# Editing a minibinder against a large polyvalent protein associated domain

The target is a large polyvalent protein associated domain-containing protein from Gammaproteobacteria.

Target sequence: MNFEIGRTYYHLKFADKYLSMPALEPMVFVGRNVFEGEADTYSFQDTVSYVRFGAFGEGEPEAEDVLITSFGSDQLSGIITLEQAHQEIANALRRYAENNEPKLKKIKGKWVTLNPYKSM

Starting binder: SPIQRATVQPDRVGWVVTLRTSLDGFERAEEDDEFMSLLEGQNVAVWYSLQEVPGVGPRIMVDLEIFLPTLEEAEEMGRKVEERAEEVLAQ

In silico complex, binder last:
């Protein structure tokens, strides 16, 4: 996928191993190798700082005022457009319905890995 | 199991260490007492994603996130969790 600078993308991840509990984090693509010494990286700015202060590197936001998340080229498959996110929500809804229909009543979700780690 | 990588990035309240592994690799690490002892008392989260793995195709990957207040702690934790995960998966 070719990312466009200044365009909003969505980081898709799931809270469960059955991929039925999607989370979407919006982020703005700000460029490749934006920090000195980087190679093969793609960097995204959090939307909170983008809305408040504008794009990183355009002379306004200080580094301490923004959160930049960087990904290697092998980490991009979950970074999607809004149109793709709409499709992925539909996919997750289908997976949820298949697991919760009466004919699948013997299937029970277990959140064991989240409970021990999150309840710190 | 394919990839055992720990990375450290800033977060709004400190630093996040992310260890990425396969679903099978993570389930094996969860069975290891020494690995789990590294997580005791830590603020952690677990996320799942569908990733394209070169030469293999789509696979579910697990990101274990550990939140720590300082860079020094995060870097040390990253080394510890990566090293122990590699040891578990080499068995």
């Amino acid at each position: 996928m070719n990312f466009e600078i200044g365009r909003t993308y969505y980081h898709l991840k799931f809270a469960d191993k059955y991929l039925s509990m999607p989370a979407l984090e919006p982020m703005v693509f700000v460029g490749r190798n934006v920090f000195e010494g980087e190679a093969d990286t793609y960097s995204f700015q959090d939307t909170v700082s983008y809305v408040r202060f504008g794009a990183f590197g355009e002379g306004e936001p200080e580094a301490e005022d923004v959160l930049i998340t960087s990904f290697g080229s092998d980490q991009l498959s979950g970074i999607i457009t809004l149109e793709q996110a709409h499709q992925e929500i539909a996919n997750a809804l289908r997976r949820y319905a298949e697991n919760n229909e009466p004919k699948l009543k013997k299937i029970k979700g277990k959140w064991v890995t989240l409970n021990p780690y999150k309840s710190m | 199991s394919p990839i055992q990588r720990a990375t450290v990035q800033p977060d709004r309240v400190g630093w996040v260490v992310t260890l990425r592994t396969s679903l099978d690799g993570f389930e094996r690490a969860e069975e290891d007492d020494e690995f789990m002892s590294l997580l005791e008392g830590q603020n952690v989260a677990v996320w799942y994603s569908l990733q394209e793995v070169p030469g293999v195709g789509p696979r579910i990957m697990v990101d274990l996130e550990i939140f720590l207040p300082t860079l020094e702690e995060a870097e040390e934790m990253g080394r510890k969790v990566e090293e122990r995960a590699e040891e578990v998966l080499a068995q």

Every structure and binding outcome here comes from a computed prediction rather than a measurement.

## Step 1: Q42N

If the binder carried Q42N, would its binding to the target get stronger? No, predicted binding stays about the same. Position 42 sits in a binder loop, where neither glutamine nor the shorter asparagine keeps a steady hold on the target. The starting design remains the incumbent, the best design so far.

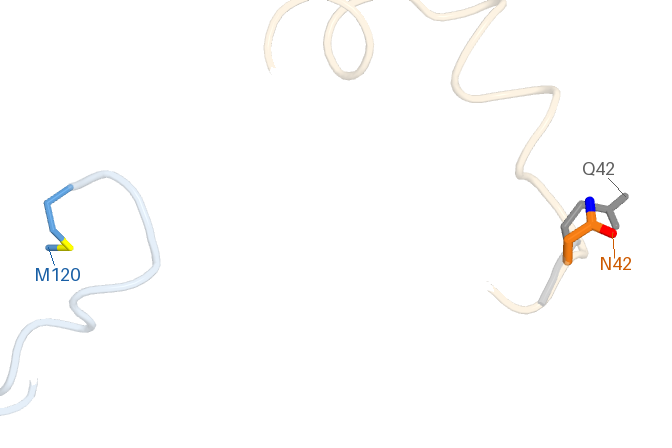
Q42N near target M120, with the old side chain in gray, the new one in orange and target residues in blue. In every panel, a dashed line is a polar contact in that particular model; only those that persist from model to model count as bonds in the text.

## Step 2: W47Y + Q51Y

Would W47Y + Q51Y tighten or loosen the grip on the target? Loosen it greatly, the prediction says. On the binder's third strand, W47 lies against target K13, F14, A15 and A23, whereas the smaller tyrosine reaches only K13. Binder Y51 trades a hydrogen bond to target S77 for one to the backbone of target D74.

The pose shifts: binder L50 gains a backbone bond to target S77, but binder E27 loses its salt bridge to target K17. Either edit could be responsible, and neither is kept.

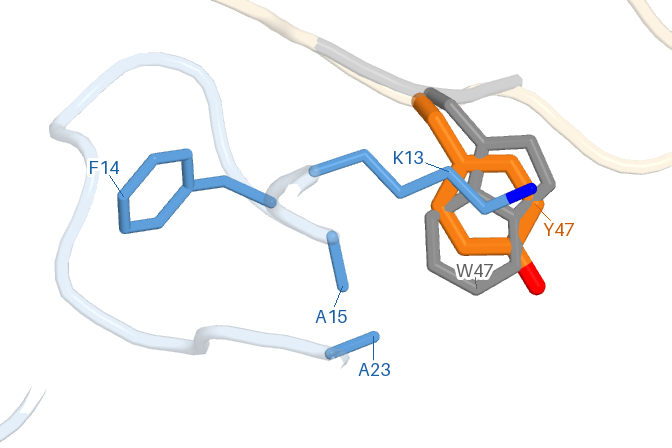
W47Y with target K13, F14, A15 and A23.

## Step 3: Q51N

Weaker or stronger: the binder with Q51N? Neither, as modelled. Asparagine offers the same amide group on a shorter arm and still hydrogen-bonds to target S77, which probably explains the tolerance. The incumbent keeps Q51.

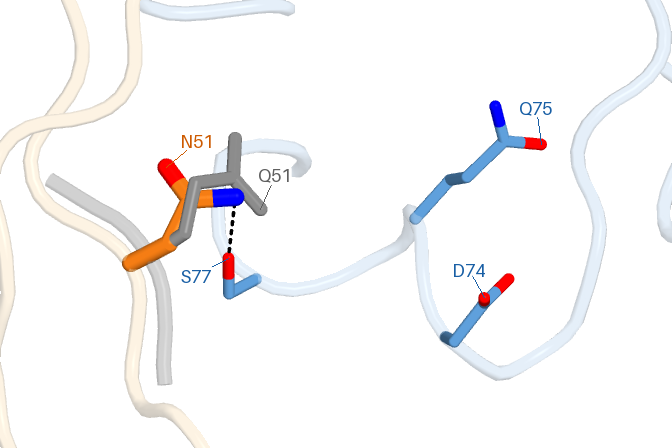
Q51N beside target D74, Q75 and S77.

## Step 4: E52Q

Does E52Q do anything to binding at all? Yes, it is predicted to weaken it. E52, on the third strand, only grazes target S77, and the uncharged glutamine has no steady contact. The pose shifts, and binder R12 loses its salt bridge to target D46. So faint an original contact hardly explains this, but E52 stays.

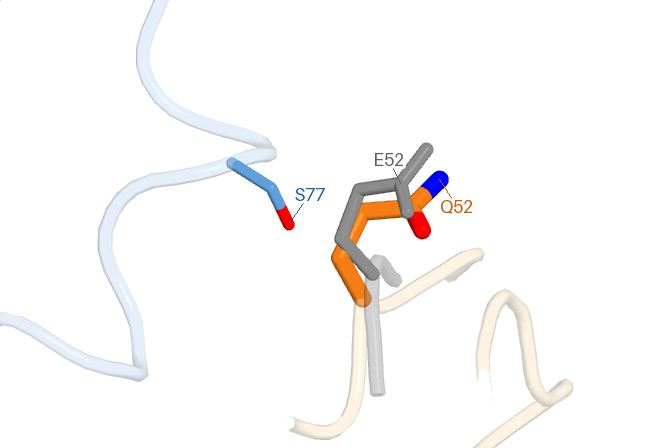
E52Q next to target S77.

## Step 5: Y48K + I60V

Would binding get stronger if the binder carried Y48K + I60V? No, it is expected to become much weaker. Y48, on the third strand, bonds backbone to backbone with target F14 and rests along target residues F14 through K17. Lysine keeps that bond and adds one to the backbone of target A15, but nestles only against target D16.

On the fourth strand, V60 settles against target L19, which I60 only brushed. Losing the ring's broad surface is a plausible cause, although valine may contribute. Both edits are dropped.

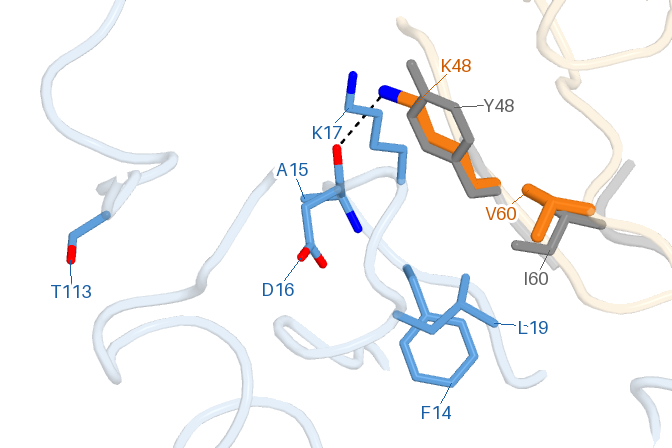
Y48K + I60V with target F14 through K17, L19 and T113.

## Step 6: Y48S

Would Y48S tighten or loosen the hold on the target? Loosen it sharply, by prediction. Serine preserves the backbone bond to target F14 and adds a hydrogen bond to the backbone of target D16, yet the ring's packing vanishes and the pose shifts. This lone edit suggests that a small polar contact cannot replace an aromatic surface here. Y48 stays.

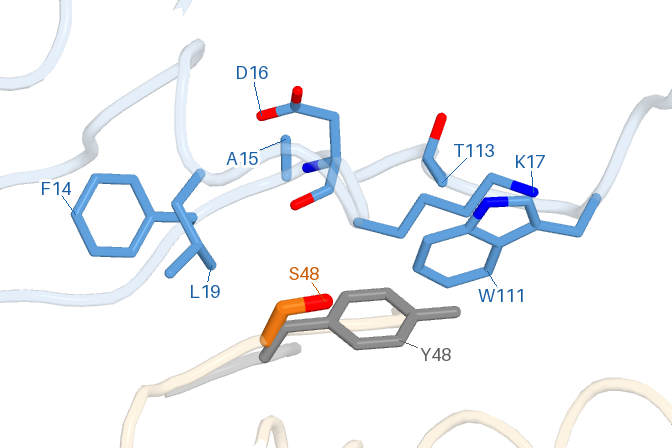
Y48S with target F14 through K17, L19, W111 and T113.

## Step 7: R5N

Weaker or stronger: the binder with R5N? Neither, in the computed result. R5, on the first strand, only skims target D74 in this incumbent, so there is probably little to lose when asparagine drops the contact. R5 is retained.

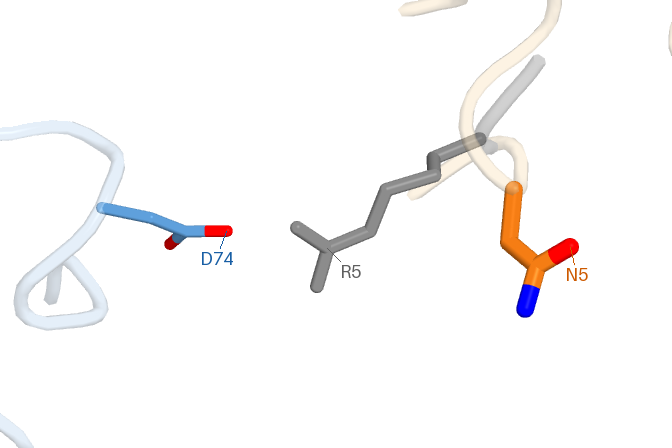
R5N near target D74.

## Step 8: W47F + G55D

Does W47F + G55D make any difference to binding? Yes, predicted binding weakens. Like tyrosine before it, phenylalanine at 47 keeps target K13 but loses F14, A15 and A23, and the binder adopts a different pose. Tryptophan's double ring may be needed to span this patch. G55D makes no steady contact, but could matter by restricting a binder loop. Neither edit is kept.

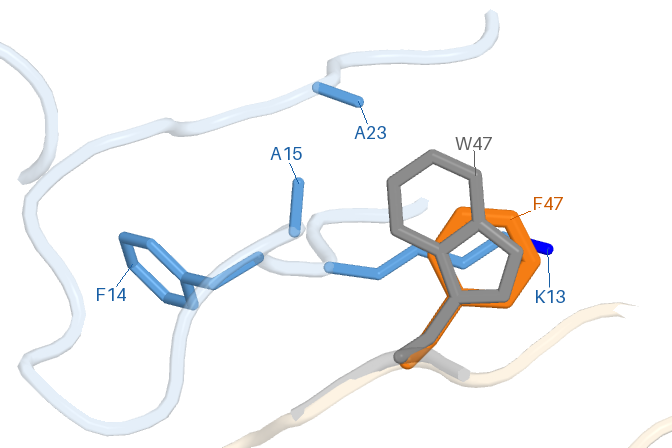
W47F against target K13, F14, A15 and A23.

## Step 9: W47R + Y48L

If the binder carried W47R + Y48L, would it bind more strongly? No, it is predicted to bind far more weakly. No reliable placement on the target emerges, so the new contacts cannot be described. Removing both neighboring aromatic side chains probably strips away the core of the interface. The incumbent stands.

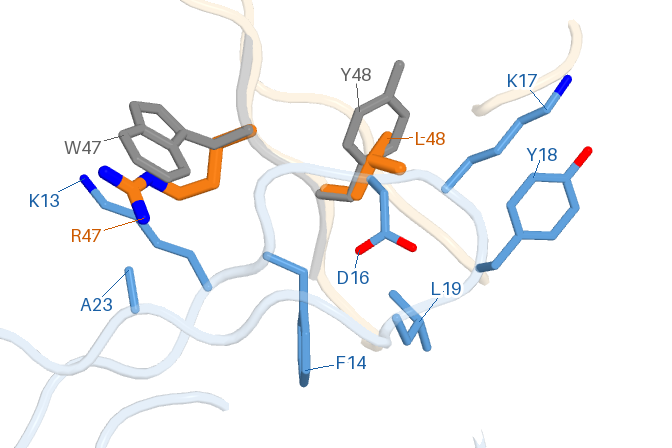
W47R + Y48L, laid onto the incumbent's pose, with target K13, F14, D16 through L19 and A23.

## Step 10: R20F

Would R20F tighten or loosen the grip? Tighten it, according to the prediction. On the second strand, phenylalanine touches target Q75 only lightly, just as arginine did. The gains appear nearby: binder Q51 adds a hydrogen bond to the backbone of target S77, and the backbone of binder E52 also bonds to S77. The rigid, uncharged ring may help this edge of the binder settle against the target's loop. R20F joins the incumbent.

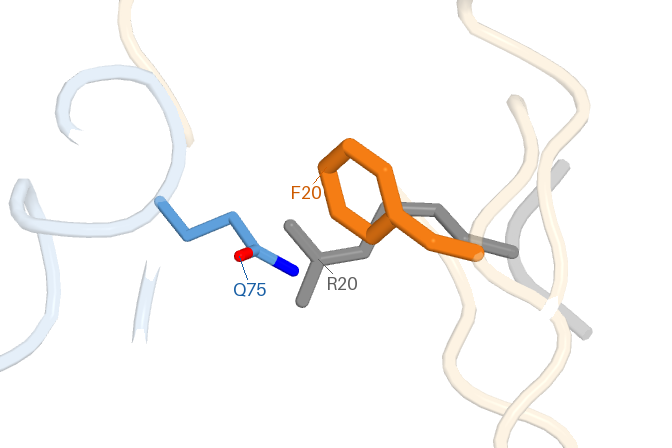
R20F beside target Q75.

## Step 11: Q4P + L50N

Weaker or stronger: the binder with Q4P + L50N? Stronger, as modelled. Position 4, in a loop near the binder's beginning, has no steady target contact before or after. On the third strand, N50 grazes target L19 and S77, as L50 did. Proline might stiffen the loop, but these contacts do not explain the gain, and neither edit can be credited alone. Both are carried forward.

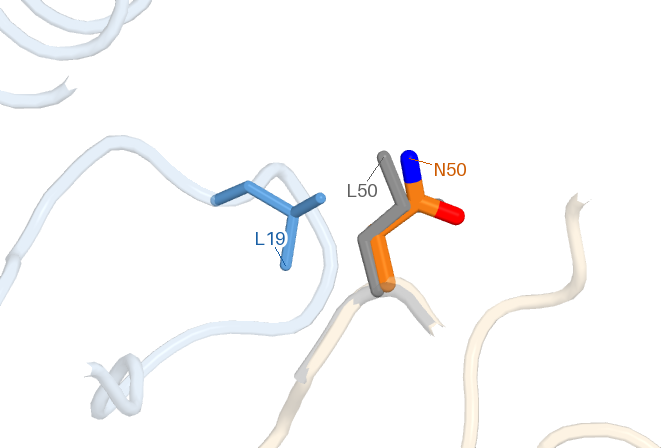
L50N near target L19.

## Step 12: E30R + G78A

Does E30R + G78A affect binding at all? Not really, it is predicted to be neutral. On the first helix, R30 reaches the backbone of target M120, where E30 had no steady partner. Position 78, on the third helix, stays out of the interface. A hydrogen bond to the target's possibly mobile chain end may be worth little. The incumbent is unchanged.

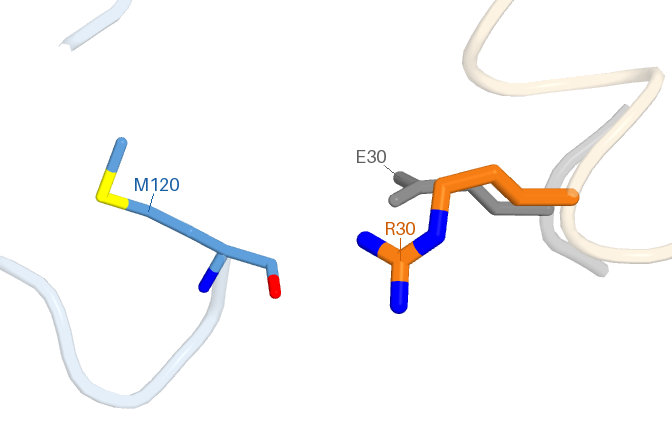
E30R with target M120.

## Step 13: D11M + E27P

Would the binder hold on more strongly with D11M + E27P? No, its predicted binding falls steeply. In a binder loop, M11 gives up a faint contact with target L67. On the first helix, P27 loses the salt bridge to target K17, and proline may also distort the helix, making it the likelier culprit. Binder E65 regains a salt bridge to target K13, present in the starting design, without rescuing the result. Both edits are discarded.

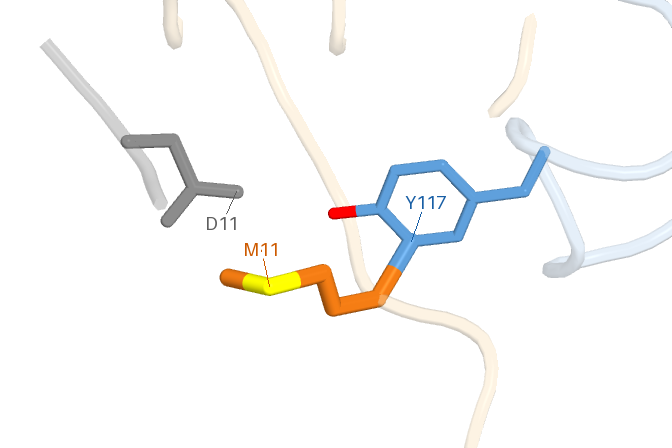
D11M near target Y117, with the old binder laid onto the new pose.

## Step 14: D11I + I60N

Would D11I + I60N tighten or loosen the grip on the target? Loosen it considerably, the prediction indicates. In the incumbent, I60 now sits against target L19, a hydrophobic pairing that polar asparagine loses. Binder I11 no longer brushes target L67.

The pose shifts, restoring the link from binder E65 to target K13 but separating binder R5, Q9 and R12 from target D74, S70 and D46, respectively. The blame cannot be divided between the edits, and neither is kept.

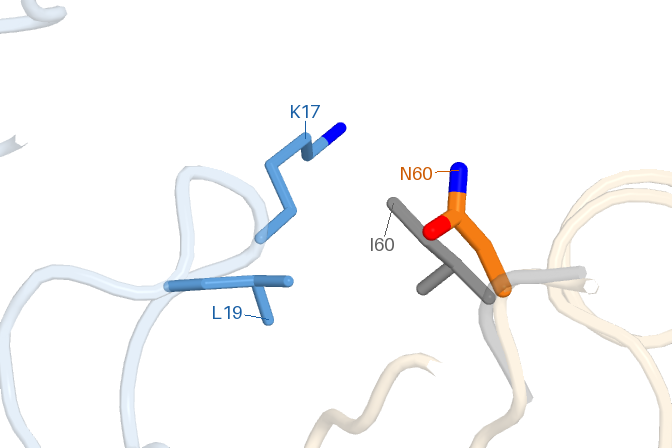
I60N with target K17 and L19.

## Step 15: F20L

Weaker or stronger: the binder with F20L? Weaker, by prediction. F20 now rests against target Q75, while leucine makes no steady contact. The hydrogen bonds from binder Q51 and E52 to target S77 also disappear. Together with step 10, this suggests that the flat ring supports those bonds in a way that hydrophobicity alone does not. F20 stays.

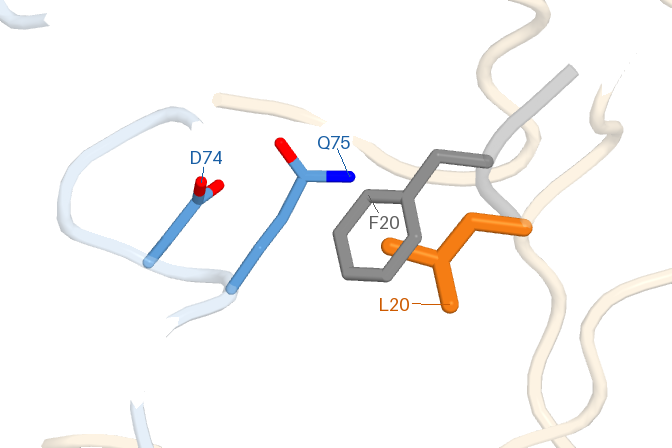
F20L beside target D74 and Q75.

## Step 16: E27L + Y48A

Does E27L + Y48A do anything to binding? Yes, it weakens the modelled binding. Leucine cannot form the salt bridge to target K17, and alanine keeps only the backbone bond to target F14, shedding the tyrosine's packing. The pose shifts, and binder E65 again pairs with target K13. Either loss could account for the decline, and the incumbent holds.

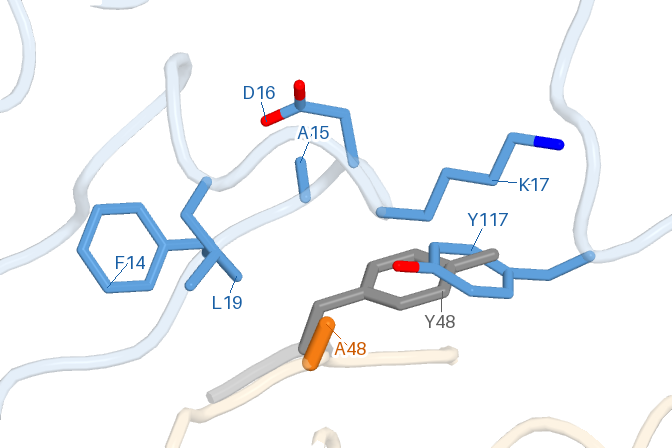
Y48A with target F14 through K17, L19 and Y117.

## Step 17: V46Y + Y48E

If the binder carried V46Y + Y48E, would binding get stronger? No, it is expected to weaken drastically. V46, on the third strand, lightly touches target F14 and A15 in the incumbent, but the variant has no trustworthy pose to compare. Glutamate removes the ring at 48 and might repel target D16, while tyrosine at 46 might crowd the strand. Neither edit is adopted.

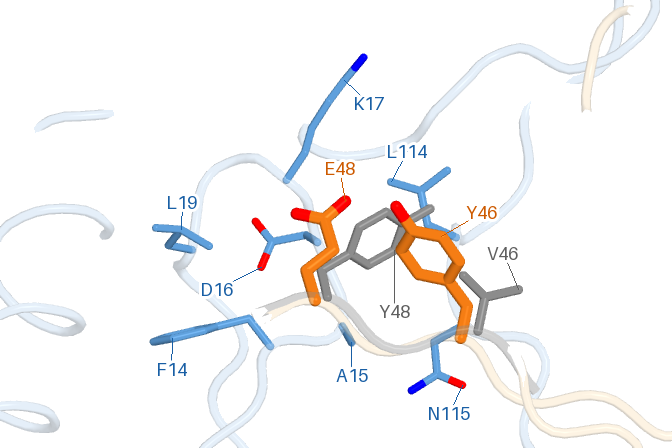
V46Y + Y48E with target F14 through K17, L19, L114 and N115.

## Step 18: I60M

Would I60M tighten or loosen the hold? Loosen it a great deal, as computed. Methionine keeps contact with target L19 and adds target K17, but the pose shifts. As in step 14, binder R5, Q9 and R12 lose their partners while binder E65 finds target K13. Isoleucine's compact, branched shape may seat the binder in a way that a longer chain cannot. I60 stays.

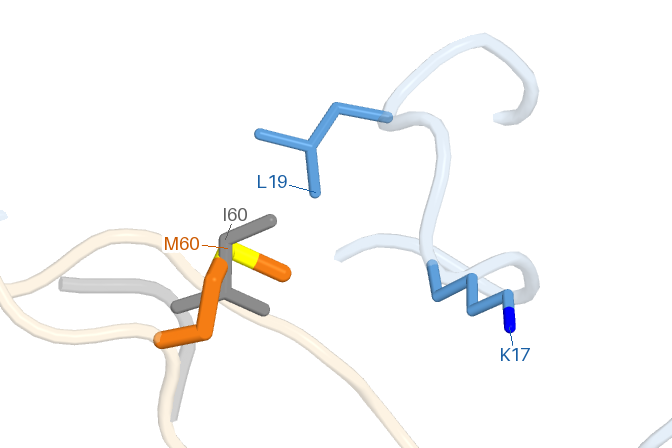
I60M against target K17 and L19.

## Step 19: R5Q + I60T

Weaker or stronger: the binder with R5Q + I60T? Much weaker, in the prediction. Unlike in step 7, R5 now has a salt bridge to target D74, which glutamine loses. Threonine at 60 lets go of target L19.

In the shifted pose, binder N50 meets target L19 and binder E65 pairs with target K13, but binder F20 leaves target Q75 and binder Q51 releases target S77. Both edits plausibly contribute, and both are dropped.

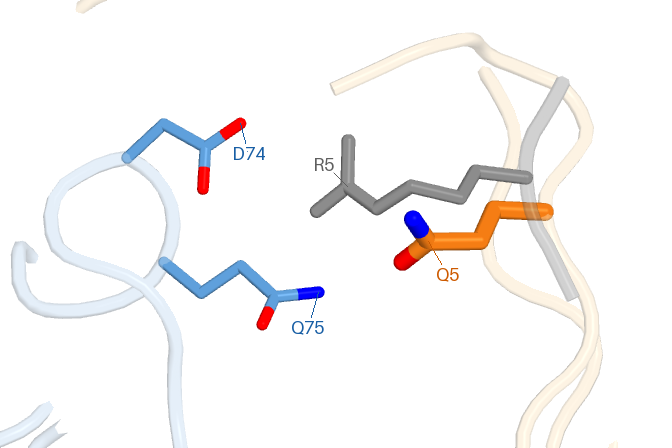
R5Q near target D74 and Q75.

## The resulting design

The best design overall carries Q4P + R20F + L50N. It is predicted to bind far more strongly than the starting binder, and its interface is modelled with confidence.

Final binder: SPIPRATVQPDRVGWVVTLFTSLDGFERAEEDDEFMSLLEGQNVAVWYSNQEVPGVGPRIMVDLEIFLPTLEEAEEMGRKVEERAEEVLAQ

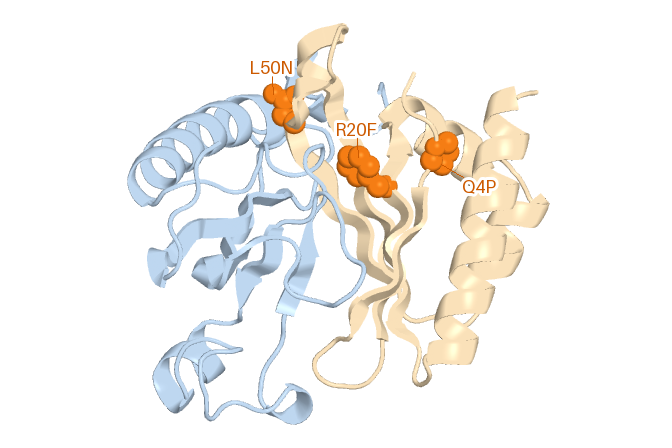
The final complex, with the target in pale blue, the binder in pale orange and side chains that differ from the start as orange spheres.

## What this target wants

The predictions favor a binder strand that pairs with the backbone of target F14 and carries two aromatic side chains: tryptophan at 47 over target K13, F14, A15 and A23, and tyrosine at 48 along target F14 through K17. They also favor isoleucine at binder position 60 against target L19, and phenylalanine at 20 against target Q75, apparently supporting the bonds from binder Q51 and E52 to target S77. Asparagine also served at 51 in the starting design.

Around this core, the favored design pairs binder R5 and R12 with target D74 and D46, and binder E27 with target K17. Binder L23 also leans on target K17, and binder Q9 bonds to the backbone of target S70, although these two positions were never varied. P4 and N50 are favored as a pair.

The predictions argue against shrinking or removing the rings at binder positions 20, 47 and 48, replacing I60, neutralizing E52 or giving up E27, though some of that evidence comes from paired edits. An added contact is no guarantee of stronger predicted binding, especially when the pose shifts and established contacts are lost.